# Mutating a minibinder against a nuclear transport factor 2 family protein

A loop tryptophan, its broad ring lying near an arginine from a neighbouring strand, was the landmark of this binding site. The target was a nuclear transport factor 2 family protein from Nocardiaceae, and the binder was a helical miniprotein of 83 residues. All structures and outcomes here were computed, and none was measured in an assay.

Target sequence: MTAADSHPEDAHSLPSQLLTLVAVQEIQRVMARYSQFVSARRYGEWAGLFAADGQFTGPEGVRAEGTEGLEKYIRASHAGWVMKQITTNSLIDVDLGKGTATASSDWFVFRVDGGQNRVAAVGRYEDEYVLTAGRWRIQRRHAVTLKDGVVGGATVPDAG

Starting binder: GYDDLSPEEKERYDRSTRAEAKVKVRAFMDFLEEIEEERRRRRRDDDDDDDAEYAADLAATRARLAAKAEKLPPEELLLLFVA

A model of the two together, with the target as the first chain:
Amino acid sequence: MTAADSHPEDAHSLPSQLLTLVAVQEIQRVMARYSQFVSARRYGEWAGLFAADGQFTGPEGVRAEGTEGLEKYIRASHAGWVMKQITTNSLIDVDLGKGTATASSDWFVFRVDGGQNRVAAVGRYEDEYVLTAGRWRIQRRHAVTLKDGVVGGATVPDAG
Amino acid sequence: GYDDLSPEEKERYDRSTRAEAKVKVRAFMDFLEEIEEERRRRRRDDDDDDDAEYAADLAATRARLAAKAEKLPPEELLLLFVA
């Protein structure tokens, strides 16, 4: 007996497409909350967006793990800085069967300094998400800054 | 842009940039030192091999970042740590 098709639920079926759209929207809300929480210095809520064993690796190569480690990381990396982060251009691929997703997105950080709002950094996130207890959470996020000679660095045309 | 600022405005901007950079660098180095120490203090139970290796990796990373912090201008230091 040949099992020519052992997947009665097709990834193109309407129910699967609807569940995928819901997952994508929920993950996009996590991304939006991430940026809003870090910008508002709501660091405990930021860490809560991650899975309990979730990981973040910063552009400097340091990895933070778990809720407590993540909160310590974000408080230290954003100490003394007033900034606004925007995340956009998300691409999200959901695996409903595993309850996982991968994603990429772009981010901008604006330095807010007495009416001088400037783009301070531009980068990309590479993400893994997991569905845990009915909620999508960040399992792993890796932040990459787009270049070593950033716009605000030594290559800024401040000699002009 | 920066070049359009008066000398007074440039000095305030540079002072603010230096102050913010100093705070971030100190906070992050303290954080790294704390997690290095925490990992070294864990007893020999189920995971002390991984903890020791992780702590050594953190110490090497902290030394590398400290060396960068001595060489980079304040504007670049602000951009070094972004989540």
């Amino acid at each position: 007996m040949t099992a020519a098709d052992s997947h009665p639920e097709d990834a193109h079926s309407l129910p699967s497409q609807l569940l995928t759209l819901v997952a994508v929207q929920e993950i996009q809300r996590v991304m939006a909350r991430y940026s809003q929480f870090v910008s508002a210095r709501r660091y405990g809520e930021w860490a809560g967006l991650f899975a309990a064993d979730g990981q973040f690796t910063g552009p400097e190569g340091v990895r933070a793990e778990g809720t407590e480690g993540l909160e310590k990381y974000i408080r230290a990396s954003h100490a003394g800085w007033v900034m606004k982060q925007i995340t956009t251009n998300s691409l999200i691929d959901v695996d409903l069967g595993k309850g996982t997703a991968t994603a990429s997105s772009d981010w901008f950080v604006f330095r807010v300094d007495g009416g001088q709002n400037r783009v301070a950094a531009v980068g990309r996130y590479e993400d893994e998400y997991v569905l845990t207890a009915g909620r999508w959470r960040i399992q792993r996020r890796h932040a990459v800054t787009l270049k070593d000679g950033v716009v605000g660095g030594a290559t800024v045309p401040d000699a002009g | 842009g920066y070049d359009d600022l008066s000398p007074e405005e440039k000095e305030r901007y540079d002072r603010s940039t230096r102050a913010e950079a100093k705070v971030k660098v100190r906070a992050f180095m303290d954080f790294l030192e704390e997690i290095e120490e925490e990992r070294r203090r864990r007893r020999r139970d189920d995971d002390d091999d991984d903890d020791a290796e992780y702590a050594a990796d953190l110490a090497a990373t902290r030394a590398r970042l400290a060396a960068k912090a001595e060489k980079l201008p304040p504007e670049e230091l602000l951009l070094l740590f972004v989540a």

Each candidate was made from the running best and compared with it, beginning with the starting binder.

## E20N+F31R

In predicted binding, the E20N+F31R variant was severely impaired. Binder Glu20 had formed a salt bridge with target Arg111, while Phe31, further along helix 1, had rested against target Lys72, Tyr73 and Ala76. The candidate could not be placed reliably on the target. Losing the bridge and bringing a positive charge near a lysine were both plausible causes.

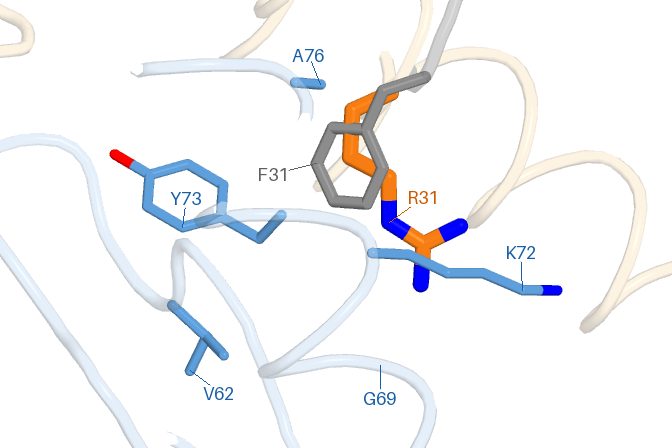
F31R near target Lys72, Tyr73 and Ala76, with the old side chain gray, the new one orange and target residues blue. These views use one predicted model apiece and draw its polar contacts as dashes; a bond that most other predictions lack is treated as absent in the text.

## Y13R+L79T

With Y13R+L79T, modelled binding held about steady, and the running best was retained. In helix 1, binder Tyr13 had hydrogen-bonded to target Arg111; arginine instead paired with target Asp113 but approached the like-charged Arg118. In helix 3, threonine at binder position 79 still touched target Ala120 and Ala121, exchanging Val150 for Trp81. Binder Glu75 also gained a salt bridge to target Arg118. Gains and losses may have cancelled.

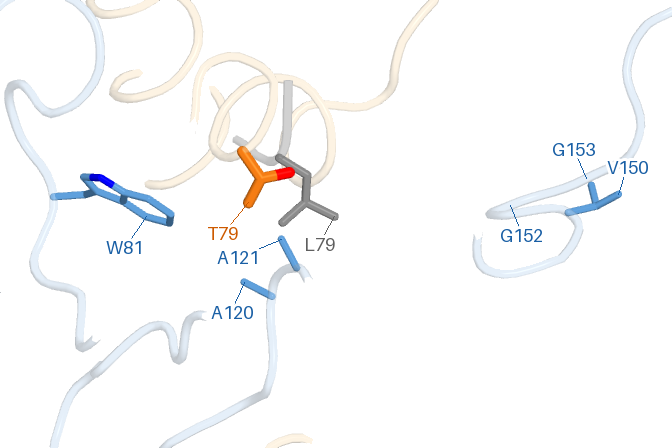
L79T near target Trp81, Ala120, Ala121 and Val150.

## D3H

Taken on its own, D3H appeared neutral for predicted binding and was not kept. Neither aspartate nor histidine at this binder loop position touched the target consistently, which probably explained the indifference, despite some added packing by binder Glu20 and Glu34.

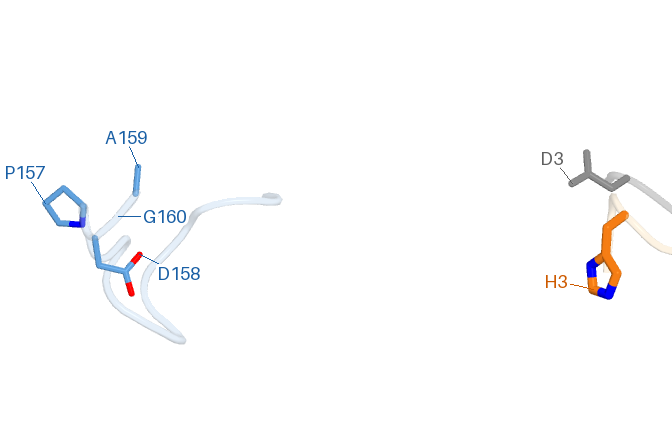
D3H with target Pro157, Asp158, Ala159 and Gly160.

## F28L+E38L

Introduced into the binder, F28L+E38L badly compromised the expected affinity. Binder Phe28 had reached from helix 1 to target Glu60, Val62, Tyr73, Ala76 and Ser77, whereas Glu38 on the same helix only grazed target Lys72. No dependable bound arrangement emerged. The lost ring was the likelier cause, although the mutations were not separated.

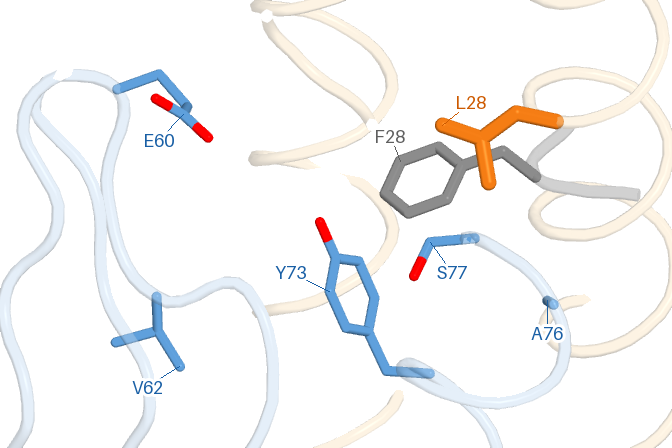
F28L among target Glu60, Val62, Tyr73, Ala76 and Ser77.

## Y13Q+L78N

The prediction classed Y13Q+L78N as affinity-reducing. Both binder residues had engaged target Arg111, Tyr13 by a hydrogen bond and Leu78, in helix 3, by packing. The new complex was too uncertain to interpret. Arginine offers a flat face and a hydrocarbon stem as well as charge, and polar amides may have covered these poorly.

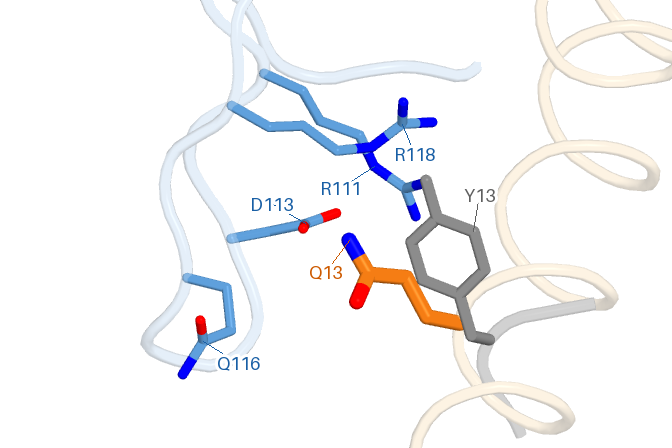
Y13Q near target Arg111, Asp113, Gln116 and Arg118.

## E20Q

In computed binding, the E20Q variant was improved, and it became the running best. Binder position 20 gave up its salt bridge to target Arg111, but the glutamine hydrogen-bonded to target Arg111 and Asp113 and lay against Gly80 and Trp81. An amide both donates and accepts hydrogen bonds, so it probably suited these opposite charges better than a carboxylate, which would repel the aspartate. Among other shifts, the backbone of binder Phe81 gained a hydrogen bond to target Tyr73.

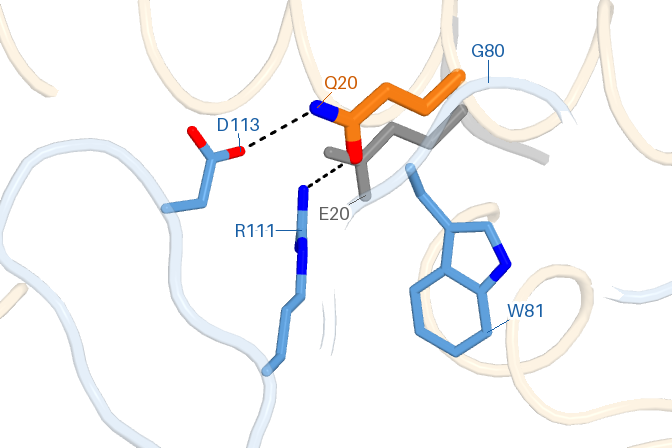
E20Q beside target Gly80, Trp81, Arg111 and Asp113.

## L78F+L80E

With L78F+L80E, modelled binding deteriorated against the running best. Binder Leu78 had touched target Trp81 and Arg111; phenylalanine kept the tryptophan but left the arginine for target Met83 and Ala120. In the binder's terminal loop, Leu80 had scarcely met the target, and glutamate there formed a salt bridge with target Lys147. Binder Gln20, however, lost its hydrogen bond to target Arg111. Disruption around that arginine may have outweighed the new bridge.

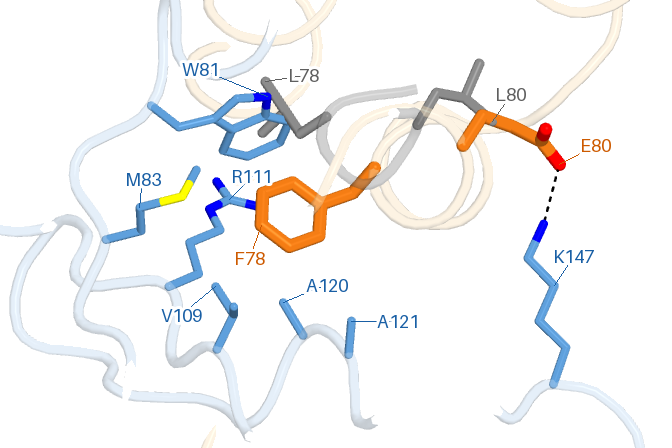
L78F+L80E with target Trp81, Met83, Arg111, Ala120 and Lys147.

## F31L+A83D

Taken together, F31L+A83D appeared to disfavor predicted binding strongly. Leucine at binder position 31 kept target Lys72 but lost Tyr73 and Ala76, and binder Leu32 parted from target Val62. At the binder's last position, aspartate still touched target Phe56, while a backbone hydrogen bond moved from target Tyr34 to Gln85. Either thinner packing or extra charge in an aromatic pocket could have been responsible.

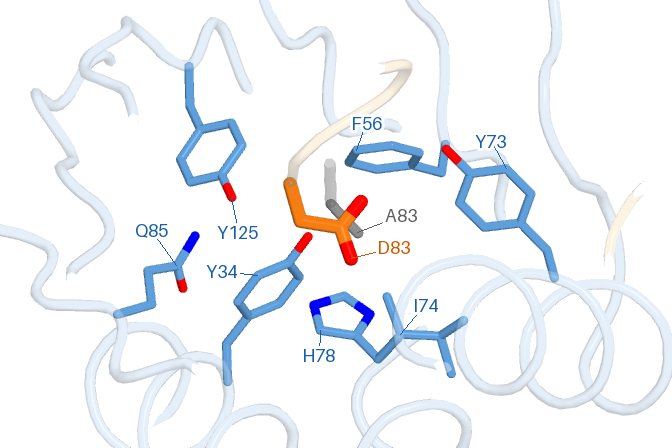
A83D among target Tyr34, Phe56, Tyr73, Gln85 and Tyr125.

## D57E+L79A

Introducing D57E+L79A improved the expected affinity, and both mutations were carried forward. Binder position 57, in helix 2, made no lasting target contact before or after. Binder Leu79 had leaned on target Ala120, whereas alanine only brushed Ala120 and Ala121. A smaller side chain might have eased the fit, but the contacts did not explain the gain.

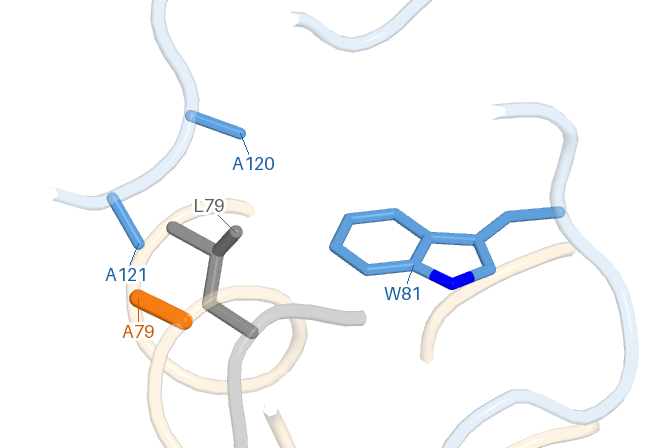
L79A near target Trp81, Ala120 and Ala121.

## A27Y+E34K

The candidate A27Y+E34K was predicted to be affinity-reducing. In helix 1, binder Ala27 had sat against target Ala76, and the bulkier tyrosine met target Ala79 instead. Reversing the charge of binder Glu34 removed its salt bridge and packing with target Lys72. The loss of either the close fit or the charge pair could have mattered.

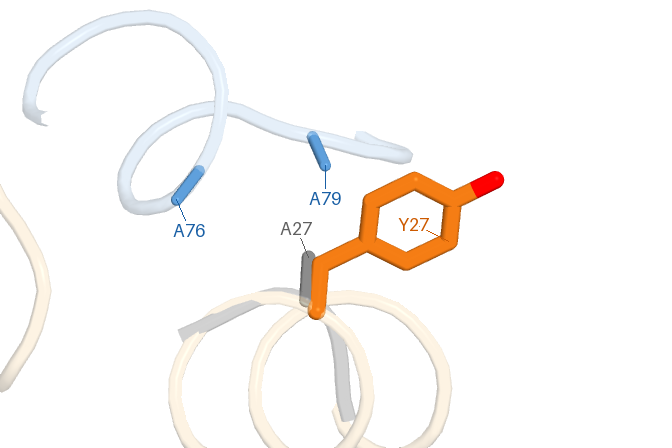
A27Y beside target Ala76 and Ala79.

## F31N+E75G

In modelled binding, the F31N+E75G variant was greatly impaired. Asparagine at binder position 31 retained only target Ala76, and glycine in helix 3 abolished the bridge from binder Glu75 to target Arg118. The binder shifted, making some new contacts but losing others with target Arg111, Asp113 and Gln116. A small polar group probably replaced the ring poorly, and glycine may also have loosened its helix.

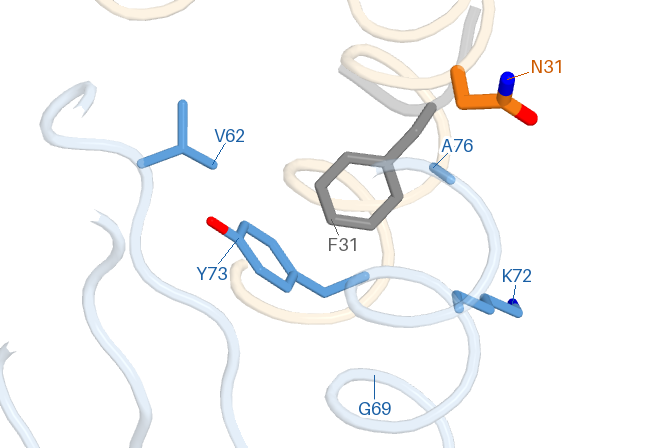
F31N near target Val62, Gly69, Lys72, Tyr73 and Ala76.

## F31N+F81M

With F31N+F81M, computed binding fell far below the running best. Binder Phe31 had covered the target helix around Tyr73, and binder Phe81, in the terminal loop, had touched target Ser77. No trustworthy placement was found without those rings. Every candidate replacing binder Phe31 had fared much worse, suggesting that it was an anchor, though each carried another mutation.

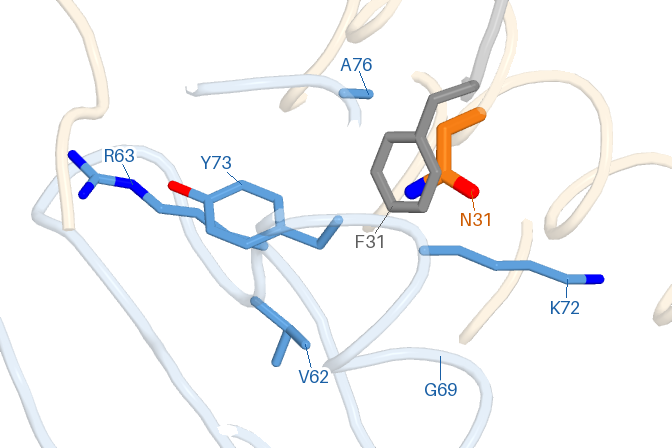
F31N with target Val62, Arg63, Lys72, Tyr73 and Ala76.

## K24Y+E75Y

As a pair, K24Y+E75Y appeared to disfavor predicted binding sharply. Binder Lys24, in helix 1, had hydrogen-bonded to the backbone of target Ser77 and lain along Trp81, while binder Glu75 had paired with target Arg118. The candidate's position on the target remained unresolved. Tyrosine could not supply that salt bridge, and it may have been too bulky to replace the flexible lysine.

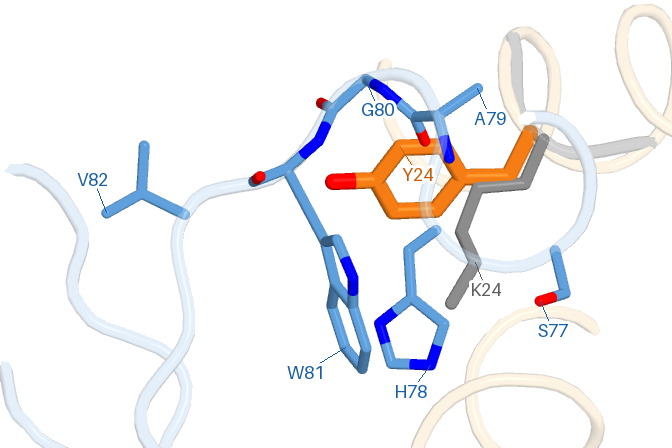
K24Y, with the variant laid onto the earlier design's pose, near target Ser77, His78, Ala79, Gly80 and Trp81.

## Y2R+S16R

Introduced into the binder, Y2R+S16R improved the expected affinity and gave a new running best. Binder Tyr2, in the opening loop, had touched target Arg118, whereas arginine there merely skimmed target Gln116. In helix 1, binder Arg16 replaced serine's hydrogen bond to target Asp113 with a salt bridge. Further away, binder Arg64 and Lys68 gained salt bridges to target Glu60. Better charge pairing was a reasonable explanation, but neither mutation was tested alone.

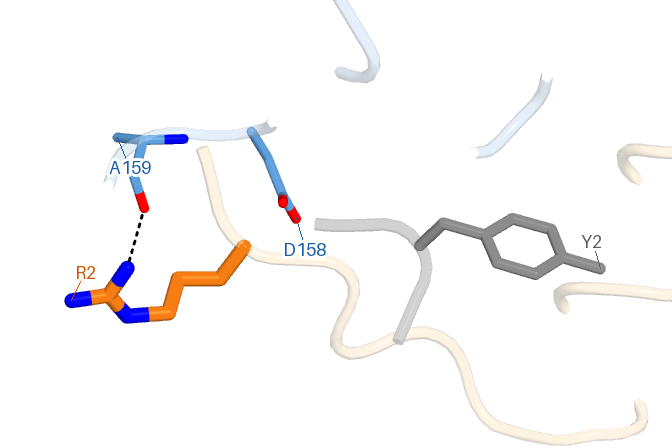
Y2R, with the old binder laid onto the new pose, alongside target Asp158 and Ala159.

## F28M+L65T

The prediction classed F28M+L65T as affinity-reducing. Methionine at binder position 28 met target Tyr73, Ala76 and Ser77 as phenylalanine had, and binder position 65, in helix 2, had no persistent contact in either form. Binder Phe81, however, lost its packing with target Pro59 and its backbone hydrogen bond to Ser77. A flexible chain may have supported this region less well than a rigid ring, or threonine may have weakened helix 2.

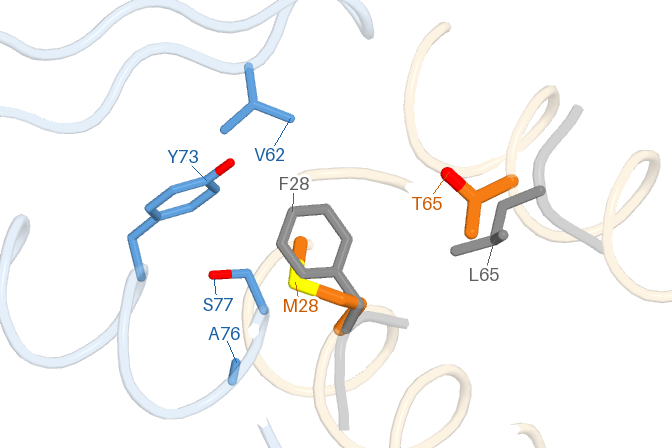
F28M+L65T with target Val62, Tyr73, Ala76 and Ser77.

## The final design and the target's preferences

The overall best carried Y2R+S16R+E20Q+D57E+L79A. It was predicted to bind far better than the starting binder, with a confidently modelled interface.

Final binder: GRDDLSPEEKERYDRRTRAQAKVKVRAFMDFLEEIEEERRRRRRDDDDDDDAEYAAELAATRARLAAKAEKLPPEELLALFVA

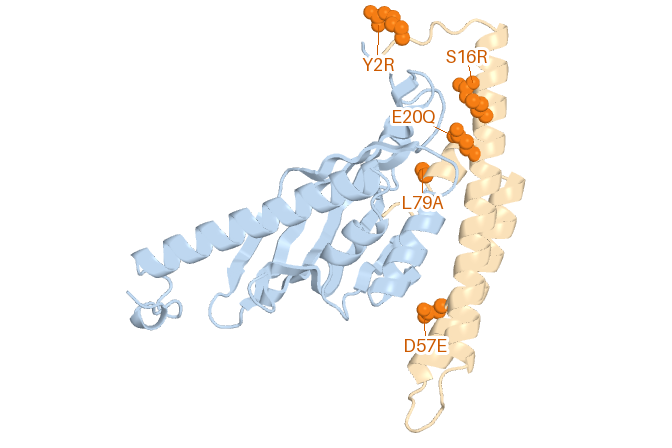
The whole final complex, with the target pale blue, the binder pale orange and side chains that differ from the start as orange spheres.

The predictions favored phenylalanine at binder positions 28 and 31, against the target helix bearing Tyr73 and Ala76. Around target Trp81, Arg111 and Asp113, they favored a binder with a neutral amide at 20, a positive arginine at 16 and leucine at 78. Only the gain from Gln20 was isolated; the other preferences were inferred from paired mutations.

The favored binder also kept a flexible lysine at 24 and glutamates at 34 and 75, facing target Lys72 and Arg118. It had small alanines at 27, 79 and 83, while its Phe81 and Val82 packed the tail against the target. The changes to avoid, by these predictions, were removing the aromatic anchors, breaking the charge pairs at binder positions 34 and 75, adding bulk at 24, 27 or 78, and placing an acidic side chain at 83.